# Shaping a minibinder's interface with YfiB

The target is the outer-membrane lipoprotein YfiB of *Pseudomonas aeruginosa*: CQTKPPQTGLSAEQIAVLQEQGFELRDEGWEFGMSSKVLFGNNLDRLNPDSRNTLTKIARALLAVDIDKVRLEGHTDNYGDEGYNQKLSERRAESVAAVFREAGMPAANIEVRGLGMSKPVADNKTRAGRSENRRVAIIVPAE

The starting design is a 93-residue minibinder: SLENKLKKIFKKISPKDAEKVAEAMEEADDPEDLIKRAVKELRKIKSVSKKDIEVIKEMFRKVDDEEEPTNFFGQLAYAGSKNLEKLLETLLQ

This is the structural model for those sequences.
């Protein structure tokens, strides 16, 4: 019995758009991360105008190829209170979700998760690593 | 040291007052405006002297561009002084 390549629920056109937008395939689907500093500057959860524009363009590009389901995950570095970090990360992901809804993505298809400091992608012992961990990830499920 | 002075100051700030500072900072348009708004609210706090304000201004001058001073006050509002030492260490790296 030959081993077939894994199948996804996404068309070749959808995958091409994801790749063009900078999404990379990970365990849970196609993922694109944006730093919290770029998104919010010094604000807790208010998006700056440039980031709103970028997010709108991403959402519209996805919708144009019938990708209308995403998961938005907020992440922090490991400093501070874990419970607060979870709440902040959820608020940040919700701010991104609002832009996707305004762009036309159905609210029922947008999942928001505040993961706080539970899933680092870089070394929290370094300044650069903490900056990488402070992010919102946009995930398009591969199934 | 600056960190020790800041610890003494921020222990005197109630979570409610820290929340007001964070809320004011969220209104800011740029880093200079951020500091101005924070200082304006800090001056309203009875336990914060003019000398304390100058120490806090020095804190802001040392904060790296990649750090989140608004989040510091949000953390302080949420948990009080529980994690203050670690919060200041992170902010002033």
């Amino acid at each position: 019995c030959q081993t077939k390549p894994p199948q996804t629920g996404l068309s070749a056109e959808q995958i091409a758009v994801l790749q063009e937008q900078g999404f990379e395939l990970r365990d849970e689907g196609w993922e694109f991360g944006m730093s919290s500093k770029v998104l919010f500057g010094n604000n807790l959860d208010r998006l700056n105008p440039d980031s709103r524009n970028t997010l709108t363009k991403i959402a519209r590009a996805l919708l144009a190829v019938d990708i209308d389901k995403v998961r938005l995950e907020g992440h922090t570095d490991n400093y501070g209170d874990e419970g607060y970090n979870q709440k902040l990360s959820e608020r940040r992901a919700e701010s991104v979700a609002a832009v996707f809804r305004e762009a036309g993505m159905p609210a029922a298809n947008i999942e928001v998760r505040g993961l706080g400091m539970s899933k680092p992608v870089a070394d929290n012992k370094t300044r650069a690593g903490r900056s990488e961990n402070r992010r919102v990830a946009i995930i398009v499920p591969a199934e | 040291s600056l960190e020790n002075k800041l610890k003494k100051i921020f222990k005197k700030i109630s979570p409610k007052d820290a929340e007001k500072v964070a809320e004011a900072m969220e209104e800011a348009d740029d880093p200079e405006d951020l500091i101005k708004r924070a200082v304006k609210e800090l001056r309203k706090i009875k336990s914060v002297s003019k000398k304390d304000i100058e120490v806090i201004k020095e804190m802001f001058r040392k904060v790296d561009d990649e750090e989140e001073p608004t989040n510091f006050f949000g953390q302080l509002a949420y948990a009080g002084s529980k994690n203050l030492e670690k919060l200041l260490e992170t902010l002033l790296q």

The site on YfiB includes a loop carrying N42, N43, L44 and D45, a second loop where Y79, G80 and D81 lead into a helix bearing Y84, and a set of arginines, R92, R127, R130 and R134. All structures and binding changes described here are computed predictions, not experimental observations.

Each trial alters the template, meaning the best design so far, and is judged against it. Changes always refer to binder residues.

## The two loops and the nearby arginines

In trial 1, the T70I variant's predicted grip on the target is looser than before. Binder T70 hydrogen-bonds to the backbone of target N42 and rests against L44. Isoleucine lacks the hydroxyl for that bond, which may matter in this template, but the variant has no reliable bound structure to inspect. T70 stays.

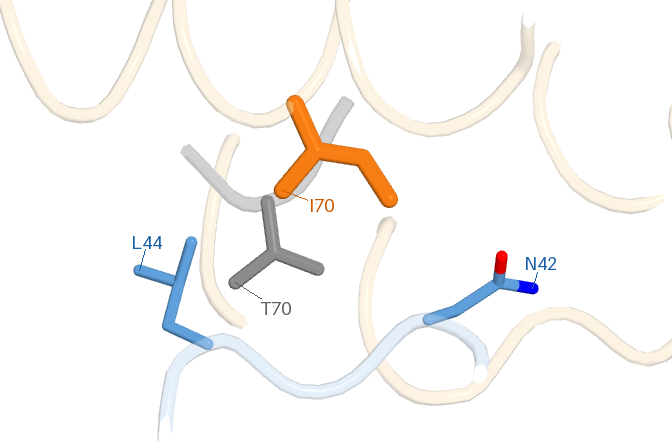
T70I beside target N42 and L44, with the old side chain gray, the new one orange and target residues blue. In every panel, a dashed line is a polar contact in that particular model; some don't hold up in repeat predictions, and the text doesn't count them.

In trial 2, K82H likely makes the binder neither tighter nor looser, according to the prediction. Binder K82 only grazes target D81, and histidine finds no lasting contact, so little seems to be at stake. Lysine is retained.

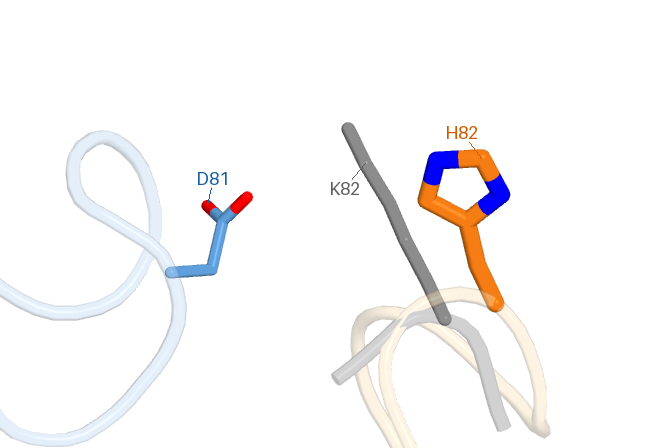
K82H beside target D81.

In trial 3, predicted binding by the N71D variant trails that of the template by a wide margin. Binder N71 lies against target L44, whereas the aspartate variant cannot be placed with confidence. A charge beside a hydrophobic leucine may be costly to strip of water. The change is dropped.

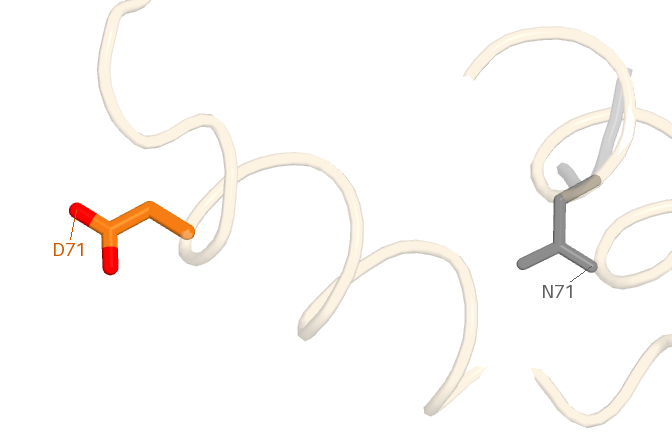
N71D, with the old binder overlaid on the new pose and no target residue near enough to draw.

Trial 4 tests A28G, which in silico should lower affinity sharply. Binder A28, in a loop, hydrogen-bonds through its backbone to target R46. Glycine could make the same bond, but its flexibility may unsettle the loop. No dependable pose emerges to check this, and alanine stays.

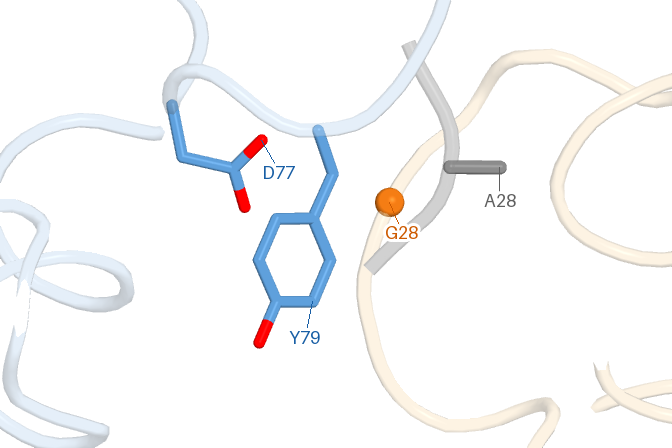
A28G near target D77 and Y79, with the old binder overlaid on the new pose.

In trial 5, E68D is expected to leave the strength of the complex about unchanged. Both acids form a salt bridge with target R92, suggesting that this pairing tolerates a shorter reach. The template keeps E68.

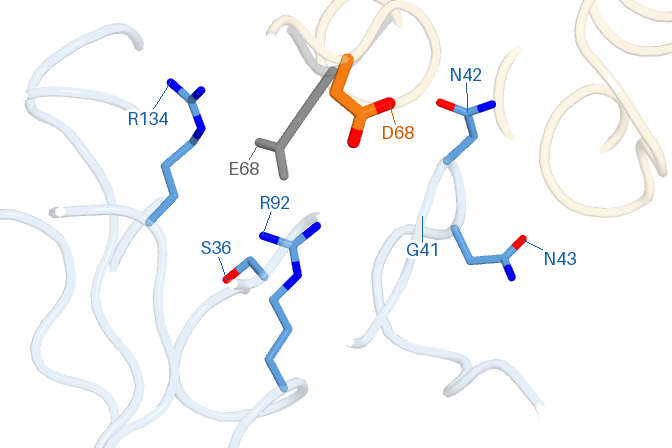
E68D with target residues including N42, R92 and R134.

In trial 6, the L87M variant shows greatly improved predicted binding. Binder L87, in helix 6, merely brushes target G80, while methionine settles against both Y79 and G80. Its flexible, unbranched chain probably fits better over an aromatic ring and the backbone that glycine leaves exposed. Binder Y78, A79 and N83 also gain contacts with target K87, D81 and G80, respectively. This variant becomes the template.

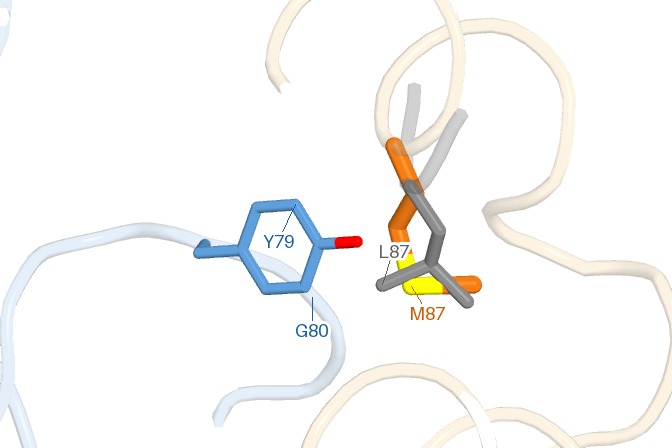
L87M beside target Y79 and G80.

## Binder helix 5 and its neighbors

In trial 7, the E66M+E67Q variant's modelled grip is no tighter or looser than before. Binder position 66 gives up target R127, S131 and R134 for a glancing contact with N42. Position 67 trades salt bridges with target R127 and R130 for hydrogen bonds to the backbone of S36, G41 and N43. Gains and losses may cancel, and the pair is not kept.

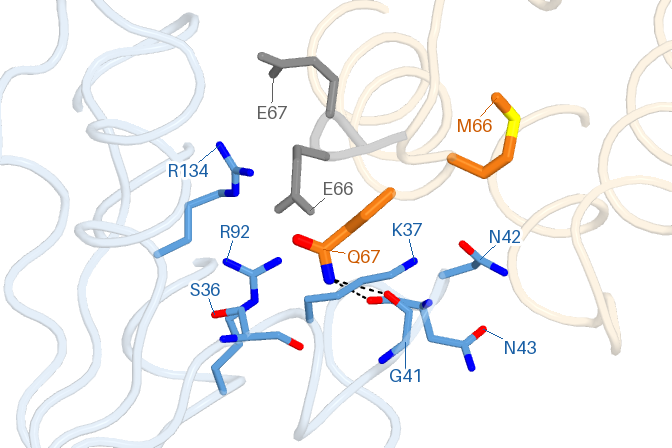
E66M+E67Q near target S36, G41, N42 and N43, with the old binder overlaid on the new pose.

Trial 8 applies T70I to the template carrying M87, where it is predicted to make the binder neither tighter nor looser. Isoleucine keeps the contact with target L44 but loses the bond to N42. Given trial 1, that bond may matter less when the rest of the interface is better supported. T70 stays.

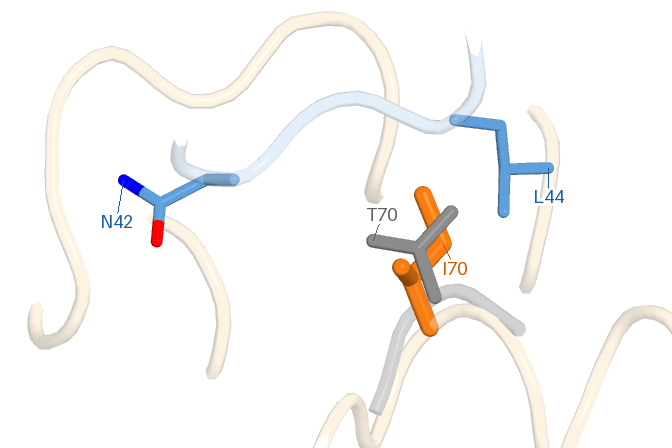
T70I beside target N42 and L44.

In trial 9, computed binding by the E26Q+E66M variant surpasses that of the template. Binder E26, in helix 2, sits near the like charge of target D45. Glutamine removes that charge, stays against target L44, hydrogen-bonds to its backbone and adds contact with N43. Binder M66 leaves target R127, S131 and R134 to lean on N42. Relief of repulsion is a plausible cause, although neither change is tested alone. Both enter the template.

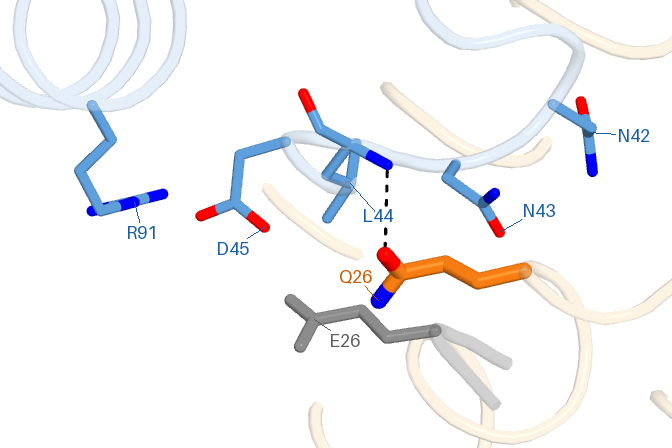
E26Q with target residues including N43, L44 and D45.

Trial 10 tests T70Q+F72W, which in silico should lower affinity greatly. Binder Q70 still engages target N42 and L44, and W72 meets target Y79 as phenylalanine does. Elsewhere, binder E68 loses a salt bridge with target R134, and binder Q75 loses a hydrogen bond to the target's Y79 backbone. The larger side chains may displace helix 5. Neither is kept.

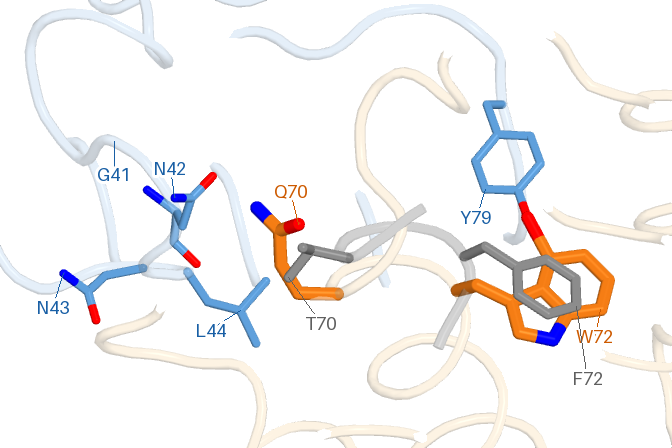
T70Q+F72W with target residues including N42, L44 and Y79.

In trial 11, N71I is expected to strengthen the complex slightly. In this template, binder N71 only skims target L44, Y79, Y84 and L88. Isoleucine makes firmer contact with Y79, and binder E67 gains a salt bridge with target R92. These largely hydrophobic surroundings would explain both this result and that of aspartate in trial 3. I71 joins the template.

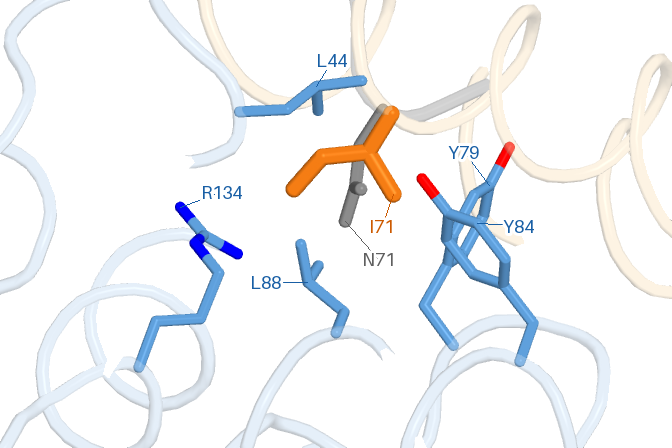
N71I among target L44, Y79, Y84, L88 and R134.

In trial 12, the Q26E+M87L variant shows much reduced predicted binding. Binder E26 keeps glutamine's contacts but returns a negative charge to the vicinity of target D45. Binder L87 holds target Y79 but loses G80. The result agrees with trials 6 and 9 without separating the two reversions, and the template stands.

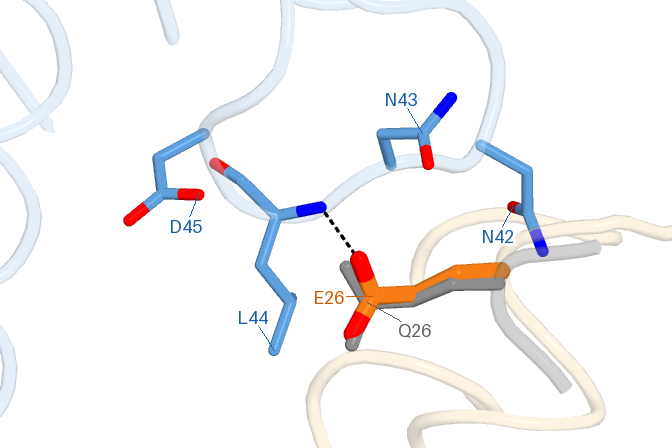
Q26E beside target N42, N43, L44 and D45.

In trial 13, the Q26T+E67Q variant's computed grip is far looser than before. The shorter threonine loses the hydrogen bond to the backbone of target L44. Binder Q67 still hydrogen-bonds to target R134, but a neutral amide cannot reproduce glutamate's salt bridges with R92 and R134. Either loss could contribute, and both changes are dropped.

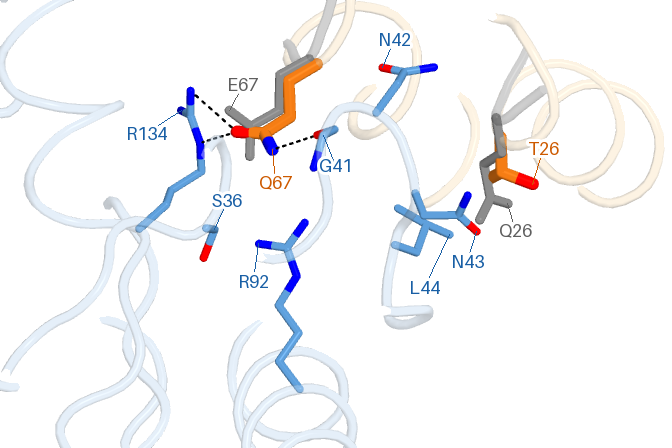
Q26T+E67Q with target residues including N43, L44, R92 and R134.

In trial 14, D65E+E67Q is predicted to make the design a looser binder. The binder's loop residue 65 leaves target R127 and forms salt bridges with K37 and R134, while position 67 again forfeits its own. Binder Q26 also loses its bond to target L44. The new charge pairs apparently fail to compensate, and the template is unchanged.

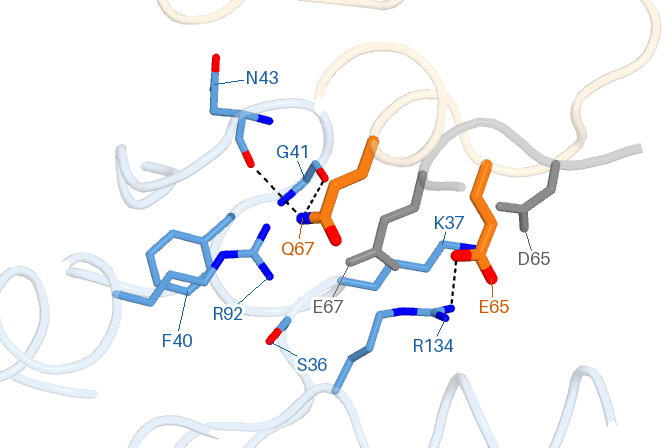
D65E+E67Q with target residues including K37, R92 and R134.

## The surface around target Y79 and D81

In trial 15, modelled binding by the T90P variant trails that of the template. Proline preserves the contacts with target Y79 and R130 and adds a backbone hydrogen bond to R130. However, it lacks the amide hydrogen that helices rely on and may distort helix 6. Elsewhere, binder I71 loses target Y79. T90 stays.

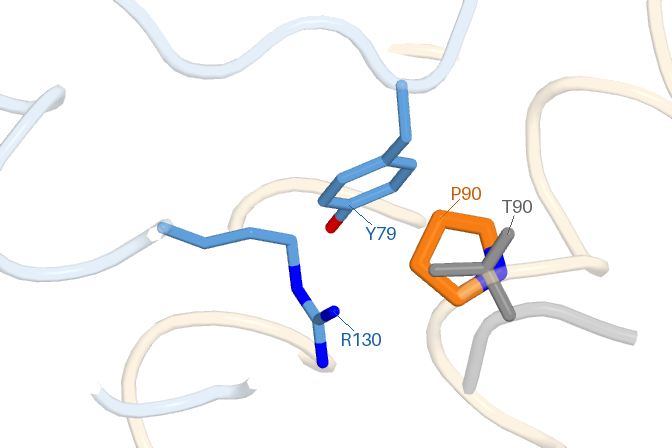
T90P beside target Y79 and R130.

Trial 16 tests K82W+N83K, which in silico should lower affinity. Binder K82 now forms a salt bridge with target D81, unlike in trial 2, and tryptophan offers only a hydrogen bond in its place. Binder position 83 scarcely reaches the target as either residue. The lost charge pair is a reasonable suspect, though it is not isolated. Neither change is kept.

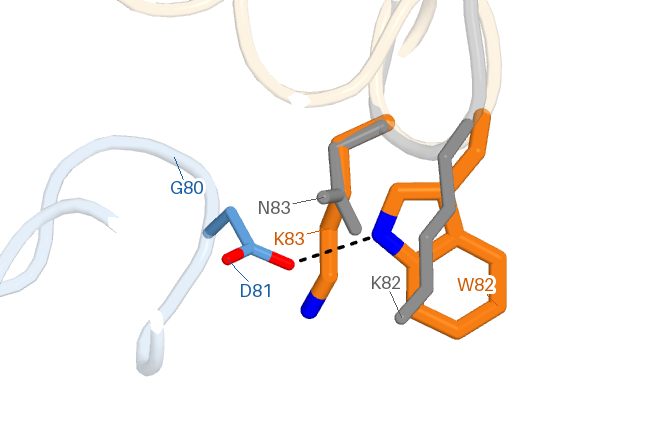
K82W+N83K beside target G80 and D81.

In trial 17, Q26Y+Y78W is expected to weaken the complex greatly. Binder Y26 gains a backbone bond to target R46 but loses the N43 contact and the bond to the L44 backbone. Binder W78 covers target D81, G83, Y84 and K87, as tyrosine does, and adds a hydrogen bond to D81. The contacts point toward position 26, but added bulk at either site could be responsible. The template stands.

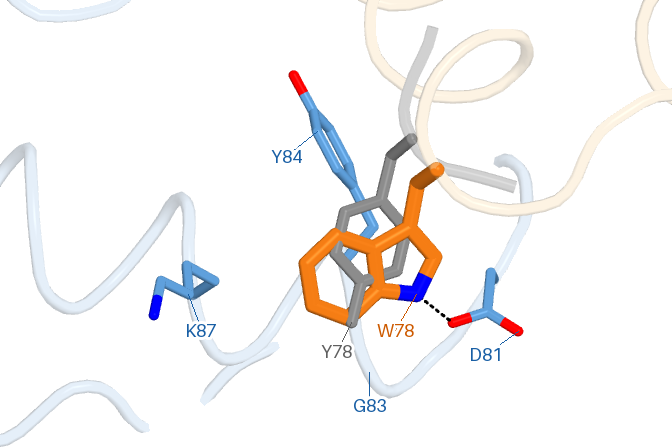
Y78W beside target D81, G83, Y84 and K87.

In trial 18, the T90L variant shows essentially unchanged predicted binding. Leucine keeps threonine's contacts with target Y79 and R130 and adds the same backbone bond as proline. This suggests that the penalty in trial 15 comes from proline's geometry and that the hydroxyl is dispensable. The template keeps T90.

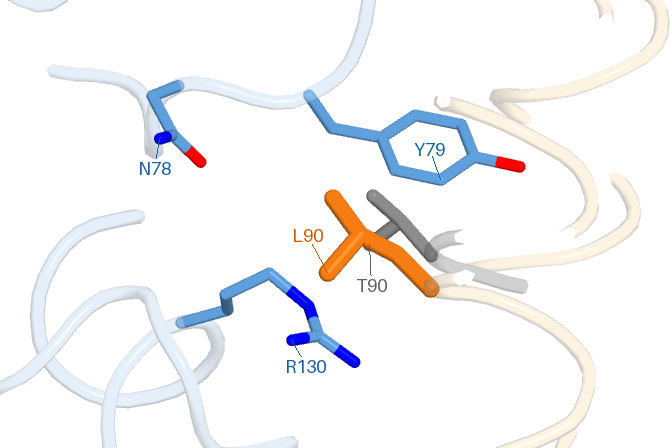
T90L beside target N78, Y79 and R130.

In trial 19, the F72M variant's predicted grip is no tighter or looser than before. Both side chains rest on target Y79, so hydrophobic contact seems sufficient without an aromatic ring. F72 is retained.

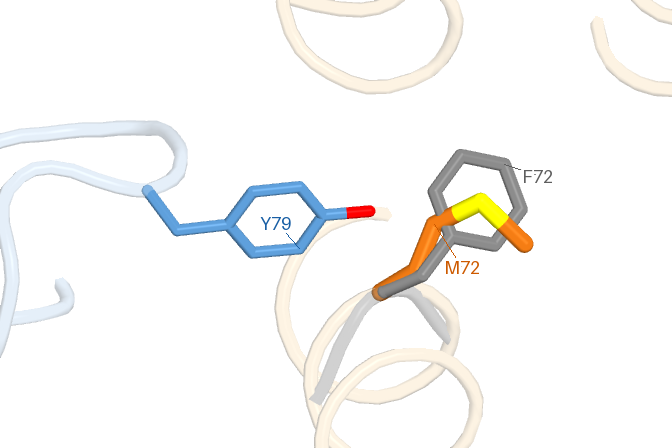
F72M beside target Y79.

## The whole interface

The best design comes from trial 11, carries E26Q+E66M+N71I+L87M, and is predicted to bind far better than the starting design, with a confidently modelled interface.

Its sequence is: SLENKLKKIFKKISPKDAEKVAEAMQEADDPEDLIKRAVKELRKIKSVSKKDIEVIKEMFRKVDDMEEPTIFFGQLAYAGSKNLEKMLETLLQ

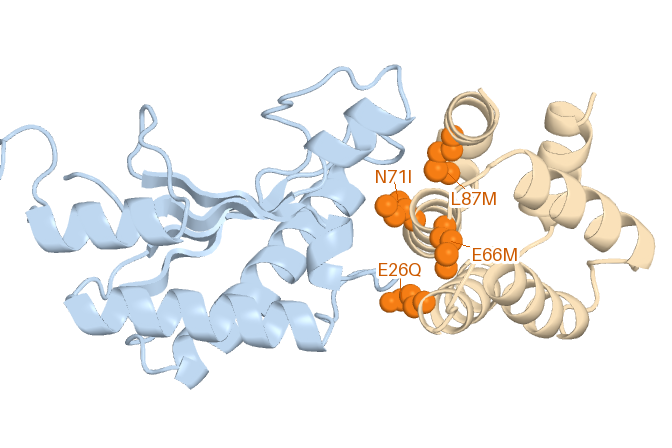
The final complex, with the target pale blue, the binder pale orange and side chains that differ from the start as orange spheres.

Around target Y79 and G80, the predictions favor well-fitted hydrophobic side chains on the binder. Methionine at 87 has the clearest support, isoleucine at 71 adds a little, and either phenylalanine or methionine serves at 72. Binder Q75 and Y78 spread over the adjoining loop and helix, although neither is tested alone.

Elsewhere, the predictions favor matching the local charge, on evidence drawn mostly from paired changes. The preferred binder has a neutral glutamine at 26 beside target L44 and D45, accompanied by methionine at 66 against target N42. It keeps a small, hydrogen-bonding threonine at 70, acids at 67 and 68 facing the target's arginines, and lysine at 82 facing target D81.

The predictions disfavor aspartate at binder position 71, glycine at 28 and proline at 90, as well as joint enlargement of positions 70 and 72 or of 26 and 78.